A tyrosine on a target helix, with arginines close by, marks this binding site, which runs on past a leucine and a phenylalanine into neighboring loops. The target is a bacterial CBS domain-containing protein, and the binder is an 83-residue minibinder. All structures and binding effects here are computed rather than measured, and they may be mistaken.

The target sequence is: MTIRNWGPVRDCMRTDVTEVDGRLDVLTALKTMKKVGATSLIVKRRDENDEYGMVLFSDIAKEVIAKNRAPERVNVYEIMSKPILTVRPDMEIRYCARLFENFGISHAPVVEDDKIIGMVSYYLLVLHGLPDLD

The starting binder is: DLLELFKDFPKNPEDIYEVADTFKRKIKRSGKNSKLFKKIVKFIYKLADDYKSDSDVSEEEIEDNYVILLEVLKSNRKFLRKL

Backbone model:
Amino acid sequence: MTIRNWGPVRDCMRTDVTEVDGRLDVLTALKTMKKVGATSLIVKRRDENDEYGMVLFSDIAKEVIAKNRAPERVNVYEIMSKPILTVRPDMEIRYCARLFENFGISHAPVVEDDKIIGMVSYYLLVLHGLPDLD
Amino acid sequence: DLLELFKDFPKNPEDIYEVADTFKRKIKRSGKNSKLFKKIVKFIYKLADDYKSDSDVSEEEIEDNYVILLEVLKSNRKFLRKL
């Protein structure tokens, strides 16, 4: 069995990351996501000692739509995942995929030197990490 | 800092279980009830079980999971310092 070197997270990550304040309402957050083509949002830390949060479309579906709540009356911090796992850009995508599987997540911010430099997901790992897809 | 507990990769399941127990106690004392911390504890116990067993888990898979654990601890370092 041949073990492949699939390359690092930095080669498949998305660098146009959208960050929002946790006090933003979900309706405004959705409008931002639609405008920029984002499927996830990073929620800003309140200070240097705080942790990032993350909101996926599935969070909105589960916590707003399923519960019949008005999105303009729900704040992002009420539905976000926090704390969240992050990954380093030098991590091999094989390890990243296994991390996602073991921890039951599908998205993670990519962090280097305490700064978010991108975002990675199963979608990006598959479409950008696999060779010869085109 | 929990990262110091893994400076050298533990070679026996008793040491790995002790790390998991220590982490679990620190979380409980802190009063933090985080889904993430519970998953980390579960992952460390699973790693210890893999070392202990006569199972089919390969040495390479165990080493990969160790790397994954280190990455998780690095990602949460600031927050783990508070324990």
């Amino acid at each position: 069995m041949t073990i492949r070197n699939w390359g690092p997270v930095r080669d498949c990550m998305r660098t146009d990351v959208t960050e929002v304040d946790g006090r933003l309402d979900v309706l405004t957050a959705l409008k931002t996501m639609k405008k920029v083509g984002a499927t996830s949002l990073i929620v800003k830390r309140r200070d240097e000692n705080d942790e990032y949060g993350m909101v996926l479309f599935s969070d909105i579906a589960k916590e707003v739509i399923a519960k019949n709540r008005a999105p303009e009356r729900v704040n992002v911090y009420e539905i976000m995942s926090k704390p969240i796992l992050t990954v380093r850009p030098d991590m091999e995508i094989r390890y990243c995929a296994r991390l996602f599987e073991n921890f039951g997540i599908s998205h993670a911010p990519v962090v280097e030197d305490d700064k978010i430099i991108g975002m990675v997901s199963y979608y990006l790992l598959v479409l950008h990490g696999l060779p010869d897809l085109d | 800092d929990l990262l110091e507990l893994f400076k050298d990769f533990p070679k026996n399941p008793e040491d790995i279980y002790e790390v998991a127990d220590t982490f679990k106690r620190k979380i409980k004392r802190s009063g933090k009830n985080s889904k993430l911390f519970k998953k980390i504890v579960k992952f460390i116990y699973k790693l210890a079980d893999d070392y202990k067993s006569d199972s089919d888990v390969s040495e390479e898979e165990i080493e990969d999971n160790y790397v994954i654990l280190l990455e998780v601890l690095k990602s949460n370092r600031k927050f783990l310092r508070k324990l």

The binder meets the site with its third and fourth helices. Every mutation is in the binder, and each variant is compared with the working design, the best so far.

Is the phenylalanine 43 to leucine variant predicted to bind more tightly than the working design? No, less tightly. From the third helix, the binder's Phe43 lies against target Asn102 and Phe103, whereas leucine reaches only Phe103. The binder's Lys78 also loses its hydrogen bond to the backbone of target Glu48. The broad aromatic ring probably covers this patch better, and Phe43 stays.

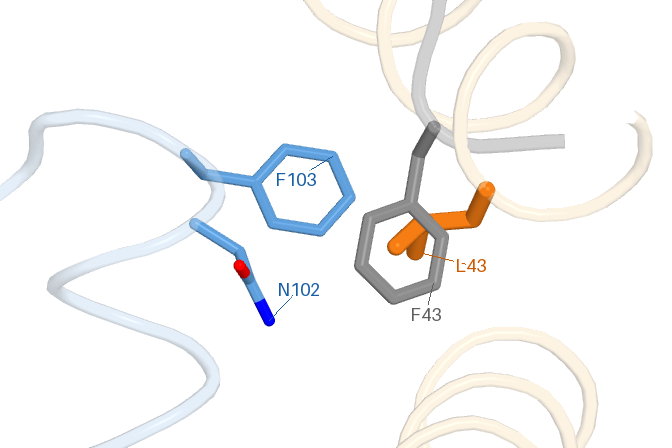
Phenylalanine 43 to leucine beside target Asn102 and Phe103, with the old side chain gray, the new one orange and target residues blue. In every panel, a dashed line is a polar contact in that particular model; the text goes by what most predictions agree on, which may be fewer bonds.

Up, down or flat: predicted binding after leucine 36 to valine? Flat. Either side chain on the third helix rests on target Pro83 and Leu85, so the shorter one seems sufficient. Elsewhere, the binder's Asn76 gains hydrogen bonds to target Thr86, among other shifts, with no net benefit. Leu36 stays.

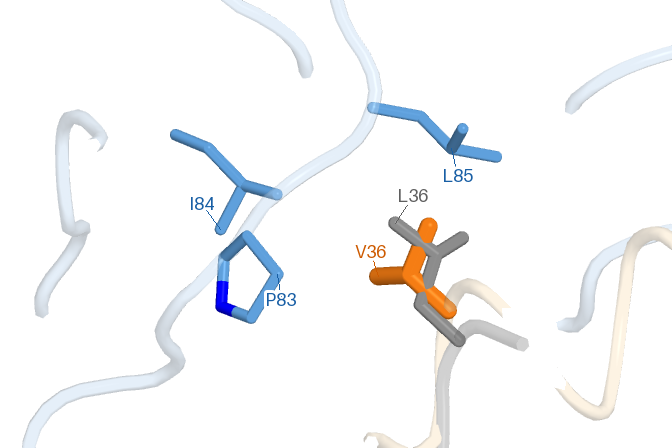
Leucine 36 to valine, with target Pro83, Ile84 and Leu85.

Is glutamate 59 to lysine expected to weaken or strengthen the binder's grip? Strengthen it. Neither residue at this fourth-helix position makes lasting contact with the target. The binder's Asn76 gains hydrogen bonds to target Thr86 and its Val72 leaves target Leu85, but both changes also occurred in the previous variant. The contacts therefore do not explain the gain, though a longer-range effect of reversing the charge is possible. Lys59 joins the working design.

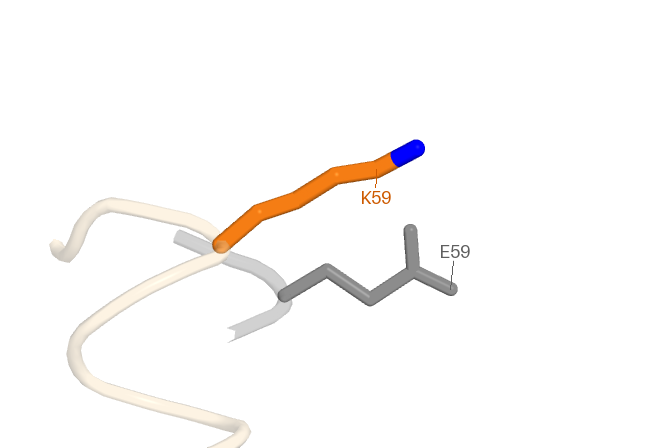
Glutamate 59 to lysine, with no target residue near enough to draw.

In modelled binding, is aspartate 64 to methionine with isoleucine 68 to valine an improvement or a regression? An improvement. Both positions lie on the fourth helix. Methionine gives up the aspartate's salt bridges to target Arg94 and Arg98 but still lies against Tyr95 and Arg98. Valine keeps the isoleucine's contacts with target Tyr95, Arg98 and Leu99. An uncharged, less crowded surface may suit this target helix, although neither mutation can be credited alone. Both are carried forward.

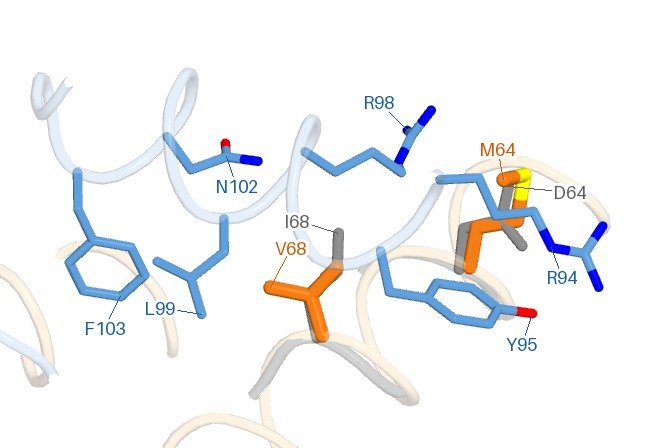
Aspartate 64 to methionine and isoleucine 68 to valine, with target Arg94, Tyr95, Arg98 and Leu99.

Where does phenylalanine 79 to methionine stand against the working design in predicted binding? Ahead of it. Late in the fourth helix, both side chains touch target Glu51 and Pro83. With the partners unchanged, the gain may come from fit, since a flexible, nonpolar chain can settle against these loops in ways a rigid ring cannot. Met79 is kept.

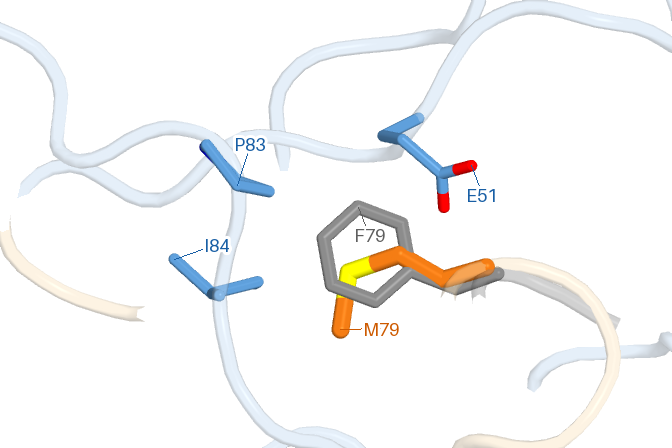
Phenylalanine 79 to methionine, with target Glu51, Pro83 and Ile84.

Is the asparagine 76 to serine variant predicted to bind more tightly? No, about as tightly. On the fourth helix, Asn76 touches target Leu85 and hydrogen bonds to the side chain and backbone of Thr86, while serine only grazes Leu85. The binder's neighboring Ser75 trades its earlier contacts for a side-chain bond to the backbone of target Thr86, which may compensate. Asn76 stays.

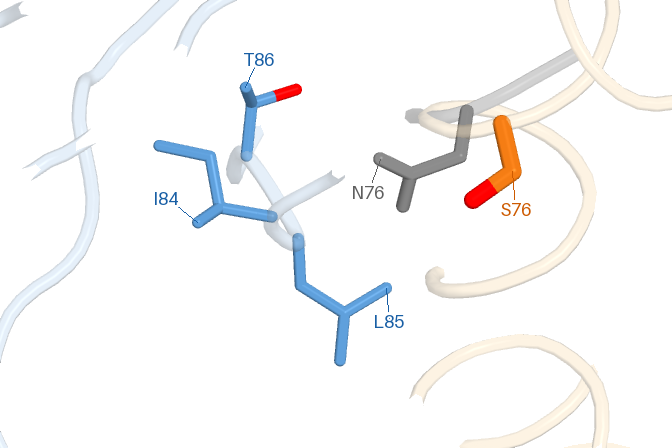
Asparagine 76 to serine, with target Ile84, Leu85 and Thr86.

Up, down or flat: computed binding after valine 67 to tryptophan? Down. Both residues reach from the fourth helix to target Tyr95, and the much larger ring finds no additional partner. The contacts show no clear cause, but the bulk may be awkward beside the tyrosine. Val67 stays.

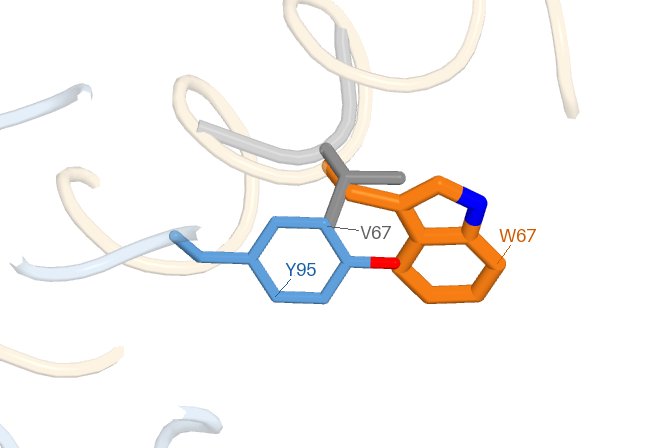
Valine 67 to tryptophan, with target Tyr95.

Are methionine 64 to alanine and valine 72 to isoleucine together expected to weaken or strengthen the grip? Neither; it is essentially unchanged. Alanine loses target Tyr95 but keeps Arg98. Isoleucine, midway along the fourth helix, meets target Leu99 and Phe103 as valine does, and the binder's Ser75 gains hydrogen bonds to target Thr86 and Val87. Each mutation may be harmless, or their effects may cancel. Neither is adopted.

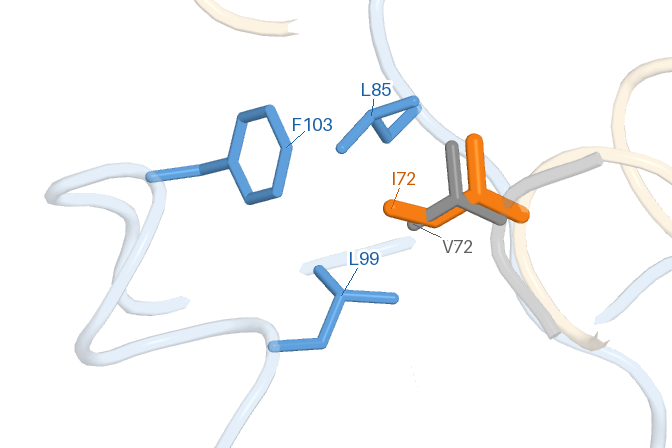
Valine 72 to isoleucine, with target Leu85, Leu99 and Phe103.

In modelled binding, is serine 75 to alanine an improvement or a regression? Neither; it performs on par. Removing the hydroxyl removes a hydrogen bond to the backbone of target Arg88. Alanine still touches target Val87 and bonds to Thr86 through its own backbone, so the hydroxyl appears to add little. Ser75 stays.

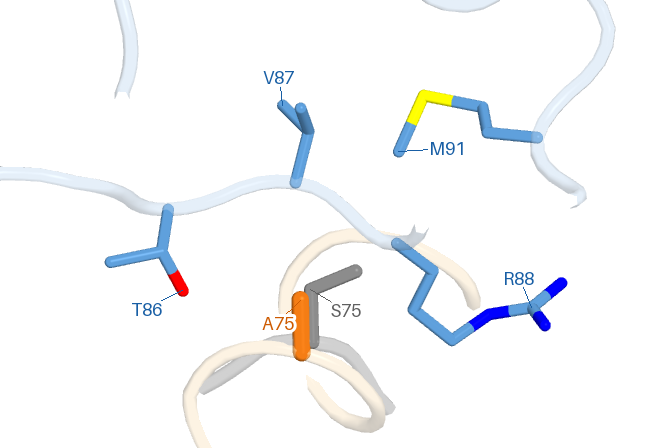
Serine 75 to alanine, with target Thr86, Val87, Arg88 and Met91.

Where does serine 34 to alanine stand in predicted binding? Level with the working design. This residue sits in a binder loop and rests on target Pro83 in either form. Such a contact presumably needs no hydroxyl. Ser34 stays.

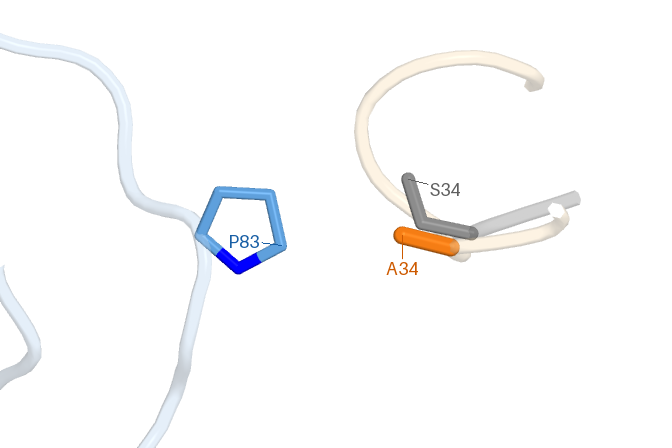
Serine 34 to alanine, with target Pro83.

Is serine 34 to alanine with methionine 79 to glutamine predicted to bind more tightly? No, less tightly. Ala34 still touches target Pro83 and was neutral alone, which points to the glutamine. It keeps target Glu51 and gains a hydrogen bond to the backbone of Ile84, but leaves Pro83. The binder's Leu36 and Lys82 also stop resting on target Ile84 and Asn49, respectively. A polar bond seems a poor exchange for nonpolar contact here, and the pair is dropped.

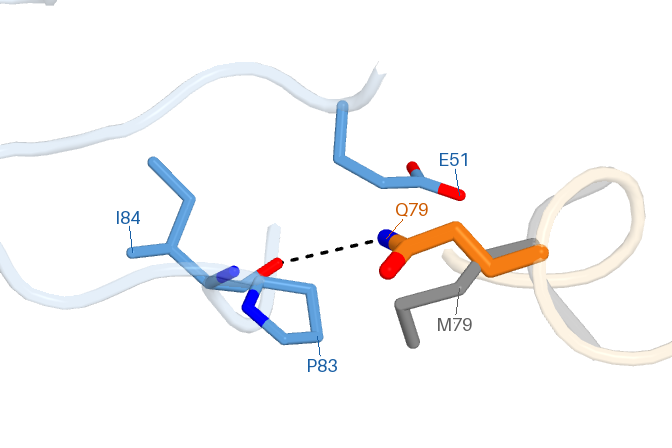
Methionine 79 to glutamine, with target Glu51, Pro83 and Ile84.

Up, down or flat: computed binding after glutamate 61 to aspartate with serine 75 to alanine? Flat. On the fourth helix, the shorter acid preserves the salt bridge to target Arg98, and the binder's Met64 now also touches target Arg94. Ala75 again loses the bond to the target's Arg88 backbone. Since it was neutral alone, either acid seems to serve at position 61. The working design is unchanged.

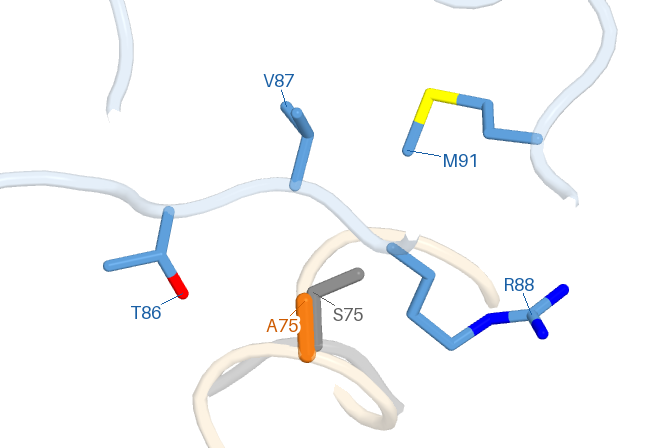
Serine 75 to alanine, with target Thr86, Val87, Arg88 and Met91.

Are glutamate 71 to tryptophan and serine 75 to tryptophan together expected to weaken or strengthen the grip? Weaken it greatly. At position 71 on the fourth helix, the ring keeps contact with target Met91 but forfeits the salt bridge to Arg88. Trp75 lies against target Arg88, giving up Val87 and the hydrogen bonds to Thr86 and Arg88. Farther away, the binder's Val68 loses target Arg98. Two large rings probably crowd the loop, though crowding cannot be separated from the lost charge. Both are rejected.

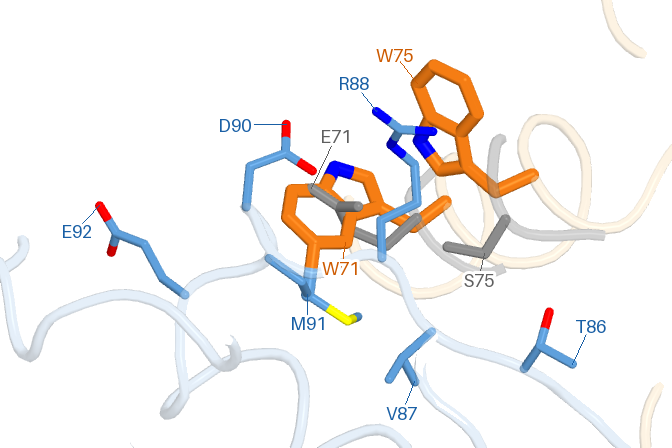
Glutamate 71 to tryptophan and serine 75 to tryptophan, with target Thr86, Val87, Arg88 and Met91.

In modelled binding, is methionine 64 to alanine by itself an improvement or a regression? Neither; it is on par. Alanine again keeps target Arg98 and loses Tyr95. This suggests that Ile72 was also neutral in the earlier pairing, and that the gain from changing positions 64 and 68 owed more to removing aspartate or introducing valine than to methionine's reach. Met64 stays.

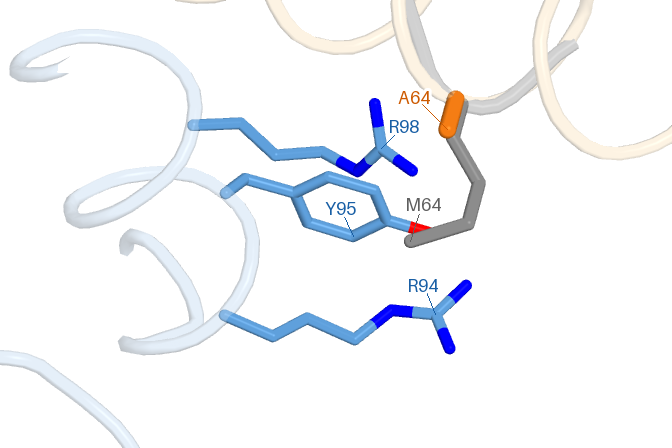
Methionine 64 to alanine, with target Arg94, Tyr95 and Arg98.

Where does glutamate 61 to asparagine stand in predicted binding? Level with the working design. A hydrogen bond replaces the salt bridge to target Arg98, and the binder's Met64 picks up target Arg94. A neutral polar partner for Arg98 is apparently enough here. Glu61 stays.

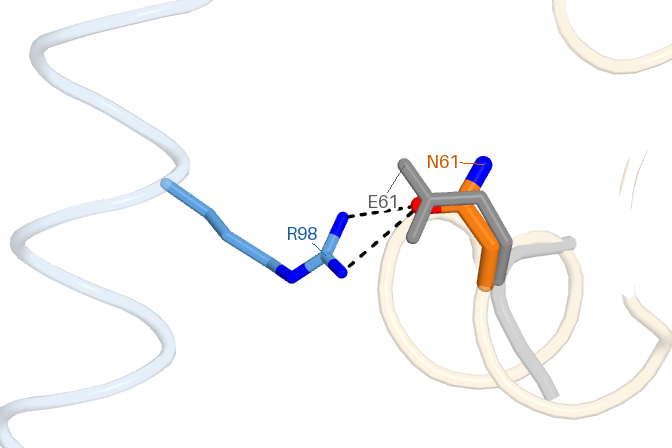
Glutamate 61 to asparagine, with target Arg98.

Is glutamate 61 to aspartate with lysine 78 to serine predicted to bind more tightly? No, about as tightly. Asp61 keeps the salt bridge to target Arg98. On the fourth helix, Lys78 pairs with target Asp114 and bonds to the backbone of Glu48, but also lies near the positive Arg45. Serine merely brushes target Asp114, so attraction and repulsion may vanish together. Neither mutation is kept.

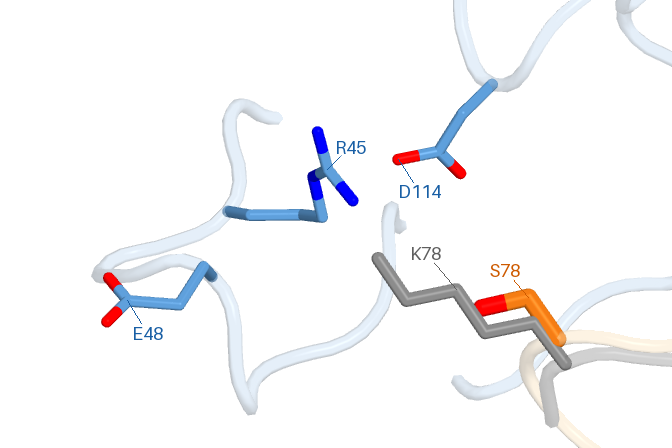
Lysine 78 to serine, with target Arg45, Glu48 and Asp114.

Up, down or flat: computed binding after leucine 36 to isoleucine? Flat. The binder's Leu36 now touches target Pro83, Ile84 and Leu85, while isoleucine retains only Leu85. Together with the valine result, this suggests that the exact shape of this aliphatic side chain matters little. Leu36 stays.

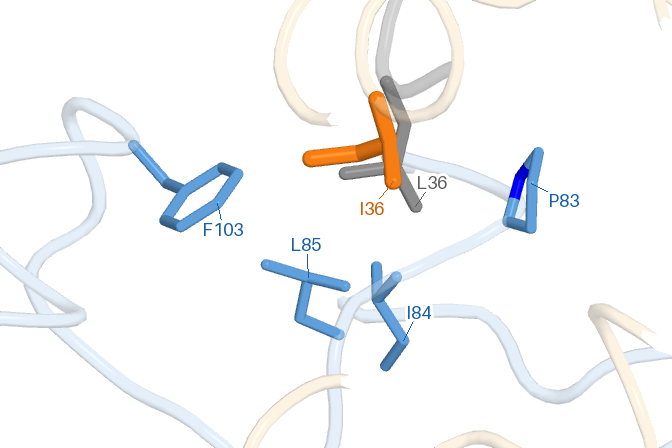
Leucine 36 to isoleucine, with target Pro83, Ile84, Leu85 and Phe103.

Are serine 34 to phenylalanine and methionine 79 to lysine together expected to weaken or strengthen the grip? Weaken it. Phe34 still meets target Pro83, and Lys79 touches target Glu51 and Pro83 without forming a salt bridge. Nearby binder residues lose contacts with target Asn49, Ile84 and Leu85. A charge at 79 may be unwelcome, as glutamine's polarity seemed to be, but the bulk at 34 could also be responsible. The pair is dropped.

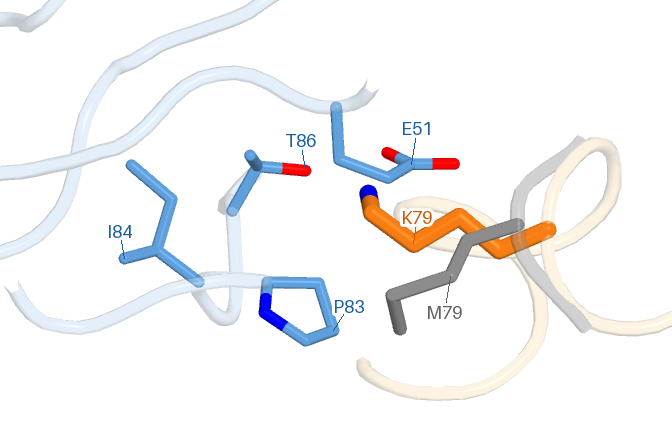
Methionine 79 to lysine, with target Glu51, Pro83, Ile84 and Thr86.

In modelled binding, is valine 68 to tyrosine an improvement or a regression? A large regression. Tyrosine keeps target Tyr95, Arg98 and Leu99, and even adds contact and a hydrogen bond with Asn102. However, the binder's Phe43 loses target Phe103, and its Glu61 loses the salt bridge to target Arg98. The ring probably takes up too much room and displaces its neighbors. Val68 stays.

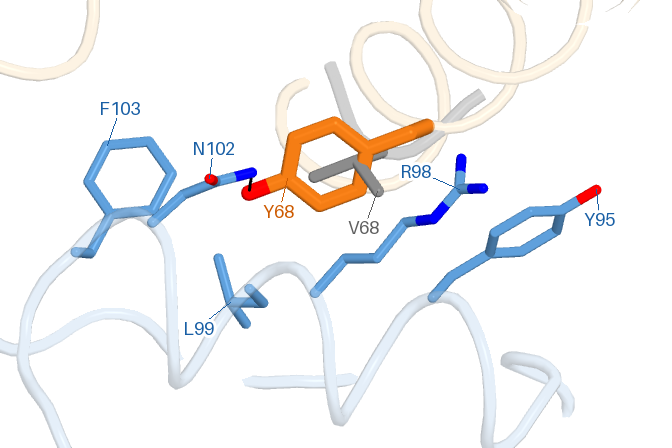
Valine 68 to tyrosine, with target Tyr95, Arg98, Leu99, Asn102 and Phe103.

The best design overall carries glutamate 59 to lysine, aspartate 64 to methionine, isoleucine 68 to valine and phenylalanine 79 to methionine. It is predicted to bind far better than the starting binder, and its interface is modelled with confidence.

Its sequence is: DLLELFKDFPKNPEDIYEVADTFKRKIKRSGKNSKLFKKIVKFIYKLADDYKSDSDVSKEEIEMNYVVLLEVLKSNRKMLRKL

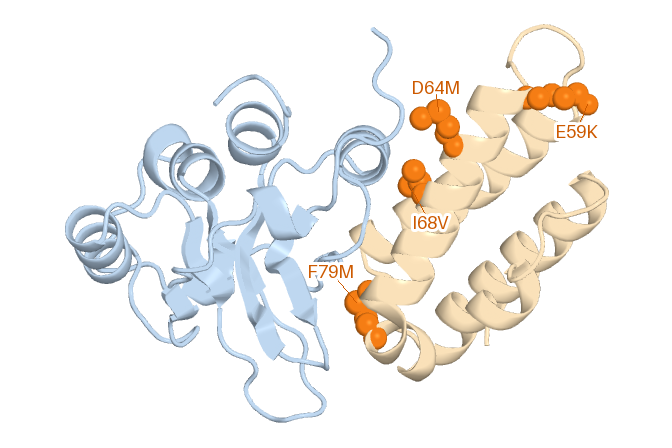
The whole final complex, with the target pale blue, the binder pale orange and the side chains that differ from the start as orange spheres.

Against target Tyr95, Arg98, Leu99 and Phe103, the predictions favor compact nonpolar side chains: valine at binder positions 67 and 68, valine or isoleucine at 72, and methionine or alanine at 64. They favor phenylalanine over leucine at 43, facing target Asn102 and Phe103. Along the target's loops, they favor flexible, nonpolar methionine at 79 and an aliphatic residue at 36, and they support keeping a small residue at 75 and glutamate at 71 opposite target Arg88. Lysine is preferred to glutamate at 59, for reasons the contacts leave open.

Binder positions 61, 76 and 78 accept the smaller polar residues tried. The predictions argue against large aromatics at 67 and 68, paired tryptophans at 71 and 75, and probably polar or charged residues at 79. On this target, a new hydrogen bond is not expected to make up for disturbed packing.